User: The target is bacterial N-(5'-phosphoribosyl)anthranilate isomerase: MRCVIKAKICGITNLEDALFAANNGAWAIGFNFYKNSPRYVSLEKAREITSQLPIHVIKVGILIDYSQDEMLDALEFLDLIQIYQLHFKLPLDKKRIILALQASSKDELPESSILQEYGFILLDAPKRQDGLLGGTGRLANWDLARELTDYKLILAGGLNNLNVDAAIKHVQPFAVDVASGVEERPGIKNPLAIKEFLMRCKNVK

The starting minibinder is: EEDEEDKFEASLIPRKKNSDFVYGFFINKKGYFKAFRIPKSIPEDQRKAVAEKIQEAYKASDEYKVKVELFDQ

Predicted complex (target, then binder):
Amino acid sequence: MRCVIKAKICGITNLEDALFAANNGAWAIGFNFYKNSPRYVSLEKAREITSQLPIHVIKVGILIDYSQDEMLDALEFLDLIQIYQLHFKLPLDKKRIILALQASSKDELPESSILQEYGFILLDAPKRQDGLLGGTGRLANWDLARELTDYKLILAGGLNNLNVDAAIKHVQPFAVDVASGVEERPGIKNPLAIKEFLMRCKNVK
Amino acid sequence: EEDEEDKFEASLIPRKKNSDFVYGFFINKKGYFKAFRIPKSIPEDQRKAVAEKIQEAYKASDEYKVKVELFDQ
Repeated sequence: MRCVIKAKICGITNLEDALFAANNGAWAIGFNFYKNSPRYVSLEKAREITSQLPIHVIKVGILIDYSQDEMLDALEFLDLIQIYQLHFKLPLDKKRIILALQASSKDELPESSILQEYGFILLDAPKRQDGLLGGTGRLANWDLARELTDYKLILAGGLNNLNVDAAIKHVQPFAVDVASGVEERPGIKNPLAIKEFLMRCKNVK
Repeated sequence: EEDEEDKFEASLIPRKKNSDFVYGFFINKKGYFKAFRIPKSIPEDQRKAVAEKIQEAYKASDEYKVKVELFDQ
């Protein structure tokens, strides 16, 4: 199998879902620390969950509205931090950061010299008409995503088992990201949906 | 040169909020980064030595061996 696309299962809130994703080949597990998210999990709970995961699984924390203290708490037990805003005072190498973008066109991207500093670039669905809300279920601009594949691009935005094959074929990303697309309900994963999603990433044609 | 690449430099980071811990990180020349914490019950003049012990234990751990390989590309 030469064309294996890495998969990040985001919005994990409990150990059972985390272990299932990890044991079925997830490259990364994501935890959302934004309290207004329906997929919110506390730092303390995420620390408990990650302590029981296989070492090789990448543990990602999504920080949207955070303080330096919250970032330091997260970095103690996580491998990567995902952020949506450029930040000038980070205590760590940006190679450990996923910079998430909600751009609809090339004009909305930061300069390439900035993007190159980050270990990963994630392209999410464009901003909603009502503001800076992520996790909408809408698709990212896949044509724009194709222009970003010189970075370690994580393609996100509305992916599920019905569209991930097409997304991979169109974009050829470093990884794909899924949250609601493999859920039974917000914050609770559907195991069969996770397993199928991960199998599709392993068997790219 | 290998000694320099495998050496970690530790830094302790002051925190503004009330906490039972002091946080820090160490980095080697290959760019591998690891954050850590030390209980505030450890006296300030002993924290550097504790940080060095944490670093040594981590470098011997399975986590380091696995993670440095994954990120060293």

All structures and binding changes here come from computational predictions, not measurements.

What does mutating binder Leu70 to Phe do?

Model: Leu70, in helix 3, has no assignable contacts because the starting design has no reliable placement on the target. Computed binding goes down. The mutant is also unplaced, so the start remains the current lead.

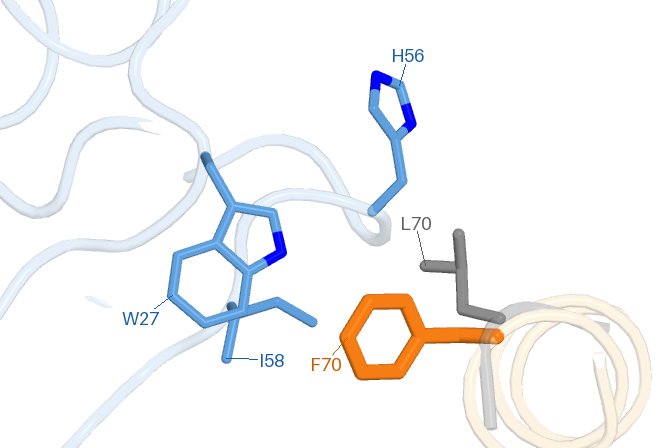
Leu70 to Phe near target Trp27, His56 and Ile58, with the old side chain gray, the new orange and target residues blue. Only one of the repeated predictions is pictured each time, with dashes for its possible hydrogen bonds; the text follows the consensus of the predictions, so the two can differ.

User: And Leu70 to Tyr?

Model: This too is predicted to diminish binding, with placement still uncertain. The position may disfavor aromatic rings in this design.

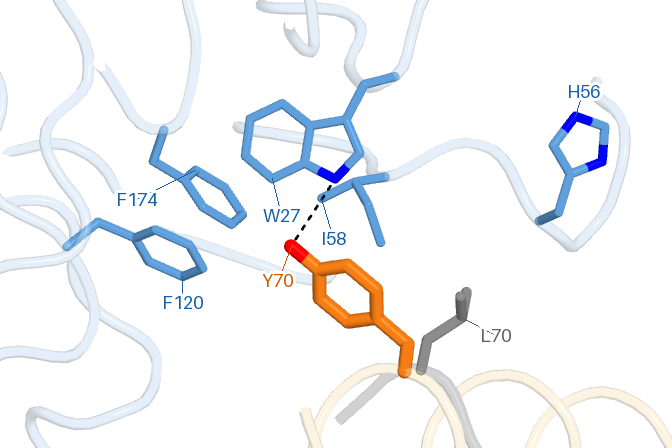
Leu70 to Tyr near target Trp27, His56 and Ile58.

User: What about Tyr23 to Met, Phe25 to Gly, Arg37 to Ser and Glu63 to Arg?

Model: These span strands 2 and 3 and helix 3, without established partners. The combination is computed to be unfavorable, and no dependable interface emerges to explain why.

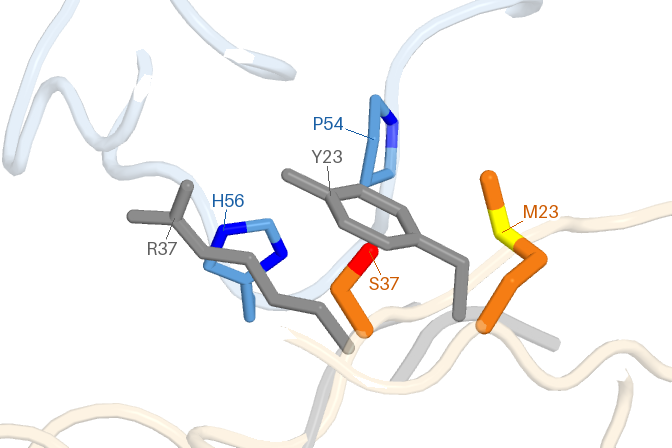
Tyr23 to Met and Arg37 to Ser near target Pro54 and His56, with the old binder overlaid on the new pose.

User: Arg15 to His, Tyr32 to Asn, Phe33 to Leu and Val66 to Trp?

Model: These residues, in a loop, strand 3 and helix 3, likewise lack defined contacts. The mutant comes out behind in the prediction and remains unplaced.

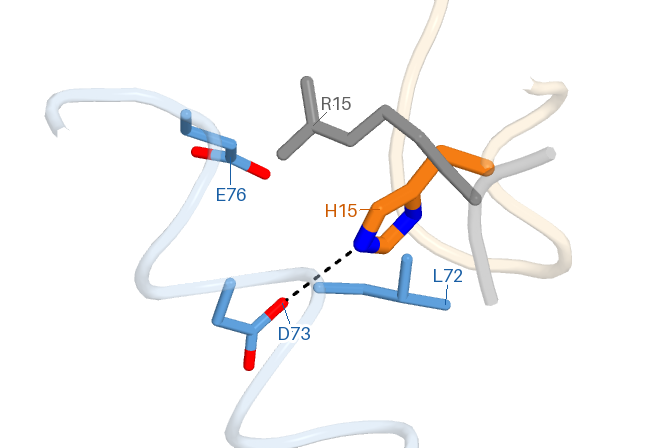
Arg15 to His near target Leu72, Asp73 and Glu76, with the old binder overlaid on the new pose.

User: Tyr32 to His?

Model: Tyr32, in strand 3, has no known partner. The mutation is predicted to boost binding greatly, making this the current lead. The binder now docks confidently, and His32 hydrogen-bonds to target Arg96. A compact ring able to accept a hydrogen bond probably suits that arginine.

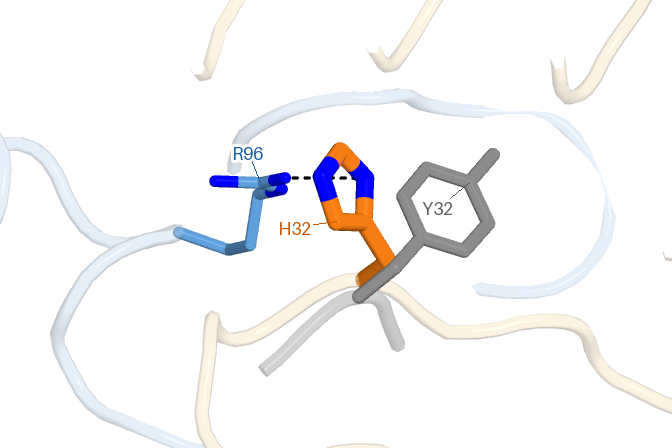
Tyr32 to His beside target Arg96.

User: Gly31 to Asp with Phe71 to Asp?

Model: Gly31, in strand 3, makes a backbone hydrogen bond to target Arg96, while Phe71, in helix 3, rests against target Ile58, Leu80 and Arg96. Computed binding goes down sharply, and docking becomes uncertain. Putting charge against a hydrophobic patch is a likely cause, though either mutation could contribute.

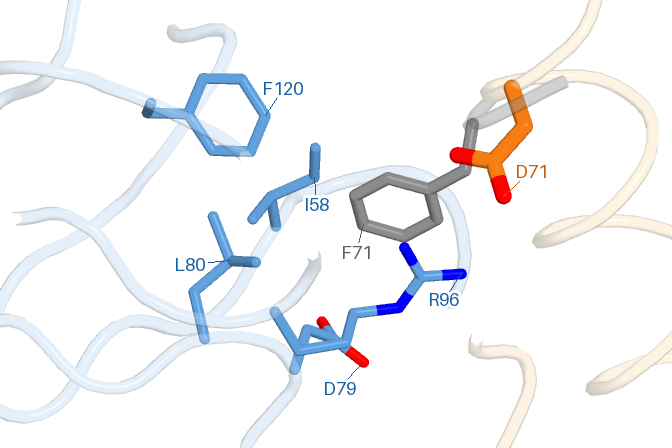
Phe71 to Asp, overlaid on the earlier pose, near target Ile58, Leu80 and Arg96.

User: Lys16 to Glu?

Model: This loop lysine makes a backbone hydrogen bond to target Asp69. The result is a large predicted loss. Glu16 keeps the bond, but binder Arg15 and Lys17 lose salt bridges to target Glu76 and Asp73, respectively. Negative charge may unsettle the loop on this acidic surface, at least without other changes.

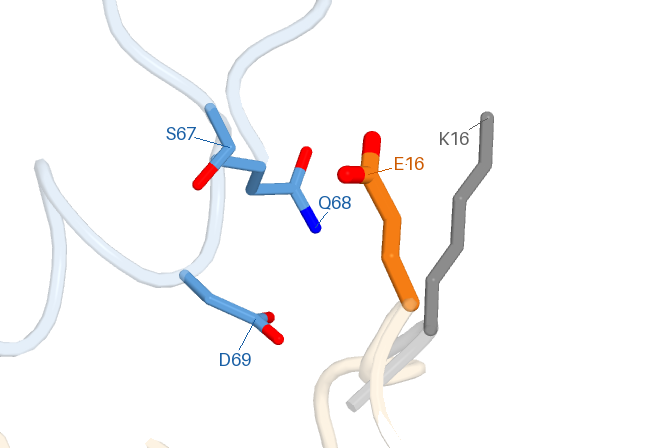
Lys16 to Glu near target Ser67, Gln68 and Asp69, with the old binder overlaid on the new pose.

User: Glu1 to Gly and Val66 to Thr?

Model: Glu1, at the chain's tip, has no lasting partner, while Val66 in helix 3 sits against target Ile55 and His56. The pair is computed to be strongly unfavorable. Reliable docking disappears, perhaps because threonine puts a hydroxyl where nonpolar packing is needed, though the two mutations are not separated.

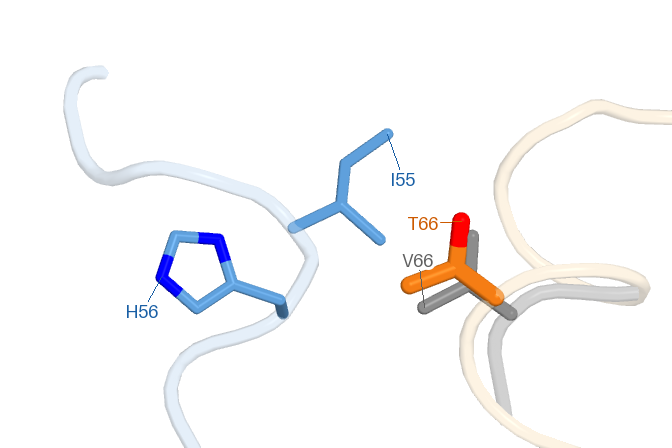
Val66 to Thr near target Ile55 and His56.

User: Lys16 to Glu together with Ile27 to Gln, Lys59 to Ala and Asp62 to Glu?

Model: Lys16 bonds as before, Ile27 in strand 2 leans on target Leu92 and Asp93, and the two helical residues have no persistent contacts. The set is computed to be favorable and becomes the current lead.

Gln27 hydrogen-bonds to the backbone of target Pro91 and Asp93. Binder Phe25, Phe33 and Ala35 gain packing against target Leu92, Asp79 and Leu75, respectively. These contacts may outweigh losing the same two salt bridges and placing Glu16 near target Asp69, but no single mutation can be credited.

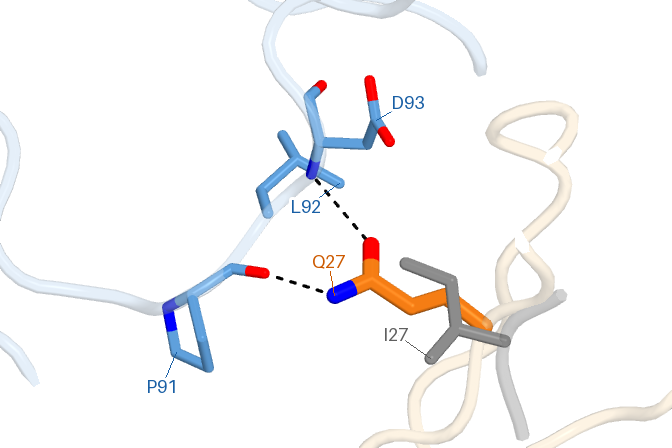
Ile27 to Gln beside target Pro91, Leu92 and Asp93.

User: Phe25 to Gln, Val66 to Thr, Phe71 to Ile and Asp72 to His?

Model: Phe25 in strand 2 covers target Pro91 and Leu92, Val66 and Phe71 pack as before, and loop residue Asp72 grazes target Arg96. The mutant comes out far behind in the prediction.

Gln25 only brushes its partners, Thr66 loses target His56, and Ile71 trades packing on target Arg96 for Phe120. Binder Gln27 also loses its hydrogen bonds. Reduced hydrophobic packing probably outweighs the new bonds that form elsewhere.

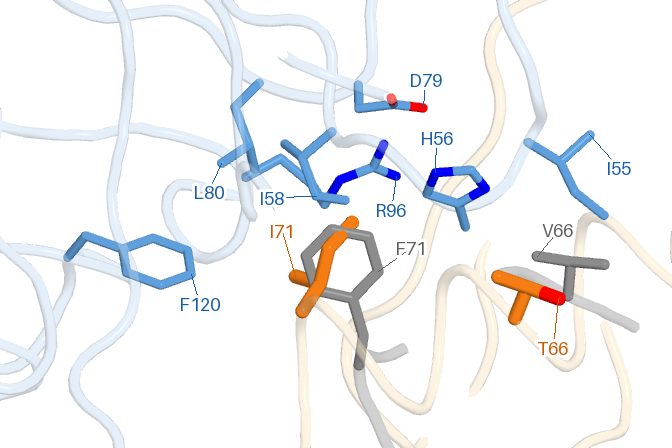
Phe71 to Ile and Val66 to Thr near target Ile55, His56, Ile58, Leu80 and Phe120.

User: Lys53 to Ala?

Model: Lys53, in helix 2, makes no sustained contact with the target. Even so, the mutation is predicted to diminish binding greatly, and the placement becomes unreliable. The contacts do not explain this.

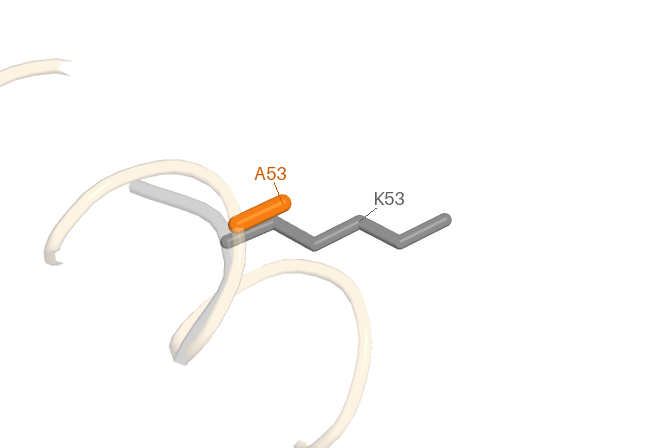
Lys53 to Ala, overlaid on the earlier pose, with no target residue close enough to show.

User: Lys17 to Tyr, Gln27 to Leu, Lys29 to Trp and Phe71 to Asp?

Model: In the loops, Lys17 makes a backbone hydrogen bond to target Asp69, and Lys29 skims target Asp93 and Lys95. Gln27 bonds to the target backbone, and Phe71 covers its hydrophobic patch. The predicted loss is large, and docking is again uncertain. Leucine cannot make glutamine's side-chain hydrogen bonds, and Asp71 likely suits the patch poorly, but neither effect is isolated.

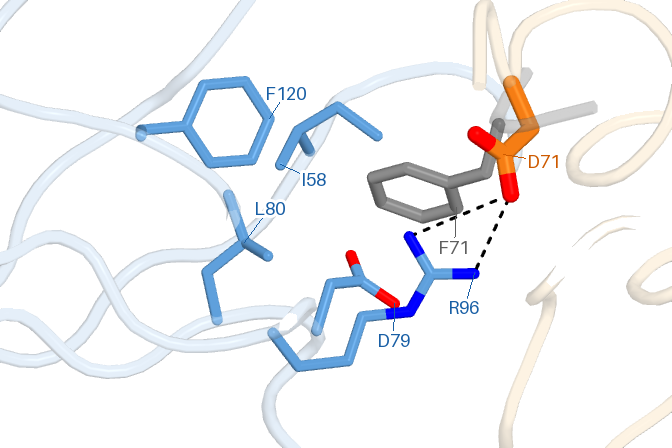
Phe71 to Asp near target Ile58, Leu80 and Arg96.

User: Glu16 to Lys, Gln27 to Ile, His32 to Phe and Ala59 to Lys?

Model: Glu16 touches target Gln68 and Asp69, Gln27 bonds to target Pro91 and Asp93, His32 bonds to target Arg96, and Ala59 has no regular partner. Computed binding goes down steeply.

Ile27 hardly reaches target Asp93, and Phe32 lies against target Arg96 without hydrogen bonding. Binder Gly31 also loses its bond to that arginine. This suggests that packing cannot replace the polar contacts here.

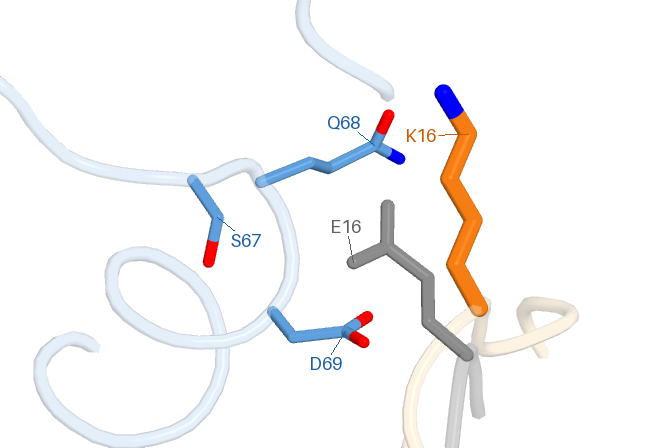
Glu16 to Lys near target Ser67, Gln68 and Asp69.

User: Lys17 to Tyr alone?

Model: Lys17 contributes its backbone hydrogen bond to target Asp69. The mutation is computed to be unfavorable. Tyr17 rests on that aspartate without the bond, and removing a positive charge probably weakens attraction to this acidic region.

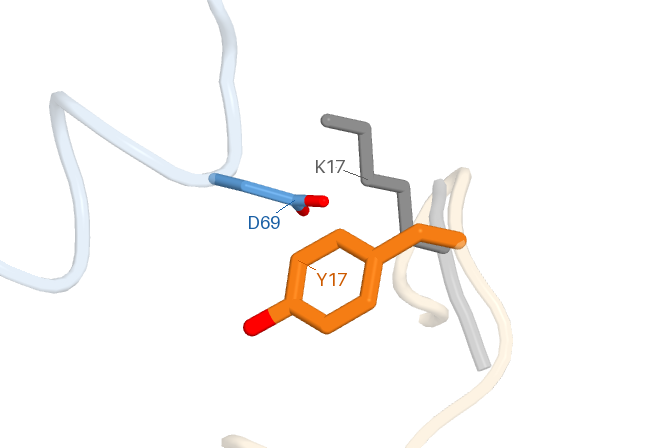
Lys17 to Tyr beside target Asp69.

User: Lys48 to Leu?

Model: Lys48, in helix 2, has no consistent target partner. Computed binding goes up, and the mutant becomes the current lead. Leu48 has no such partner either, so the contacts offer no explanation. An effect on the binder's own fold is possible.

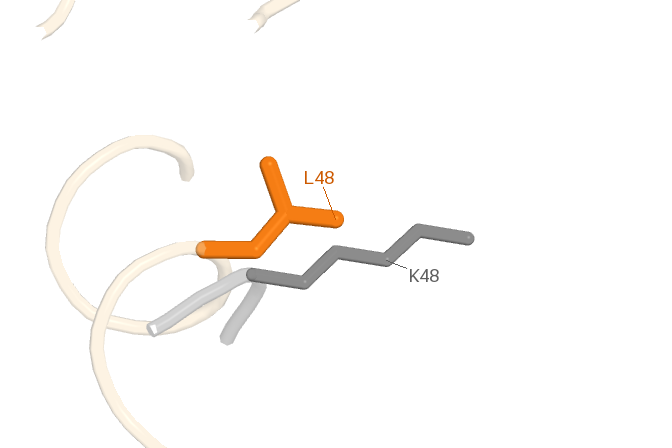
Lys48 to Leu, with no target residue close enough to show.

User: Ala10 to Val and Arg37 to Lys?

Model: Ala10, in strand 1, lacks lasting contacts. Arg37, in strand 3, forms salt bridges with target Asp73 and Glu76 while lying near the like-charged target Arg47. The pair brings a predicted gain and joins the current lead.

Lys37 keeps both bridges and stays near target Arg47, Val10 remains off the interface, and binder Glu63 gains packing against target Ile55. Valine may stabilize the strand, or lysine may fit more easily, but their contributions cannot be separated.

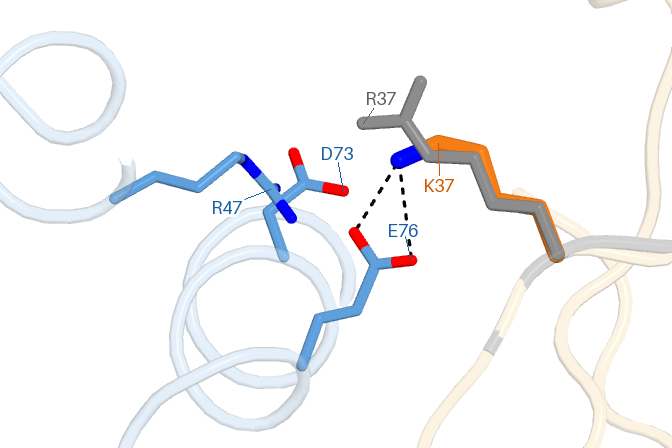
Arg37 to Lys near target Arg47, Asp73 and Glu76.

User: Ile13 to Val, Arg15 to Gln, Lys30 to Gln and Val66 to Asn?

Model: Ile13 in strand 1 contacts target Leu72, and Val66 meets target Ile55 and His56. In the loops, Arg15 forms salt bridges with target Asp69 and Asp73, and Lys30 makes a backbone hydrogen bond to target Arg96. The mutant comes out behind in the prediction.

Val13 keeps its contact, but Gln15 loses the bridges, Gln30 loses the bond, and Asn66 no longer reaches target His56. Any of these losses could contribute.

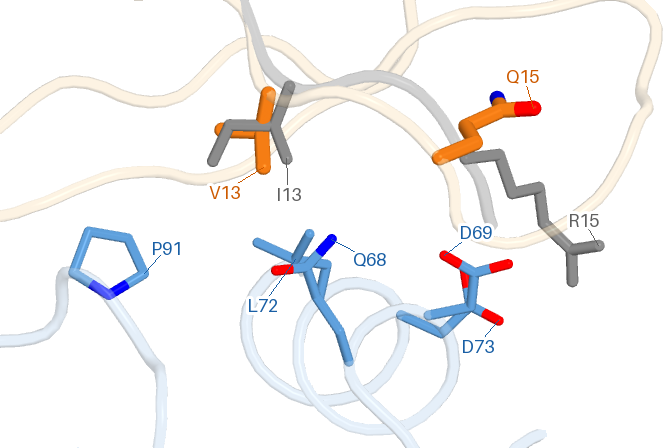
Ile13 to Val and Arg15 to Gln near target Asp69, Leu72 and Asp73.

User: Which design is best overall, and what does this target want from a binder?

Model: The current lead comes out far ahead of the start in the prediction. It carries Ala10 to Val, Lys16 to Glu, Ile27 to Gln, Tyr32 to His, Arg37 to Lys, Lys48 to Leu, Lys59 to Ala and Asp62 to Glu.

Its sequence is: EEDEEDKFEVSLIPREKNSDFVYGFFQNKKGHFKAFKIPKSIPEDQRLAVAEKIQEAYAASEEYKVKVELFDQ

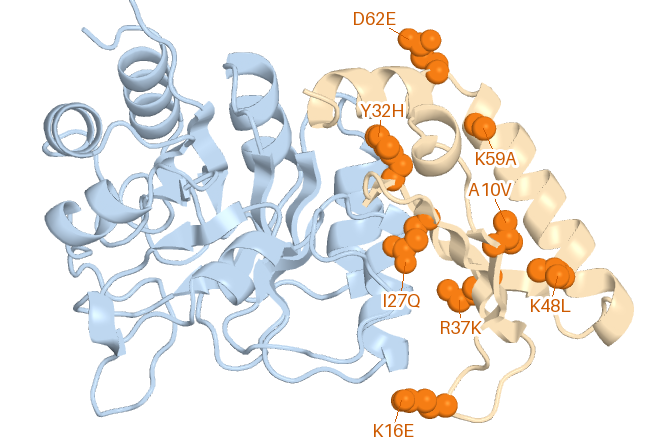
The final complex, with the target pale blue, the binder pale orange and side chains that differ from the start as orange spheres.

The predictions favor histidine at binder position 32 to hydrogen-bond with target Arg96, the clearest gain from one mutation. With less direct evidence, they favor glutamine at 27 for the backbone of target Pro91 and Asp93. Nonpolar binder side chains supply the packing: Phe25 on target Pro91, Phe33 on target Leu75 and Leu92, Val66 on target Ile55 and His56, and Phe71 on target Ile58 and Leu80. Positive side chains at binder positions 15, 17 and 37 suit the acidic target helix bearing Asp69, Asp73 and Glu76.

In the binder, the predictions argue against Tyr17, Ala53, Glu16 on its own, and aromatic residues at 70 in the starting design. Combined mutants also suggest avoiding polar or charged replacements at 25, 66 and 71, and purely nonpolar ones at 27 and 32.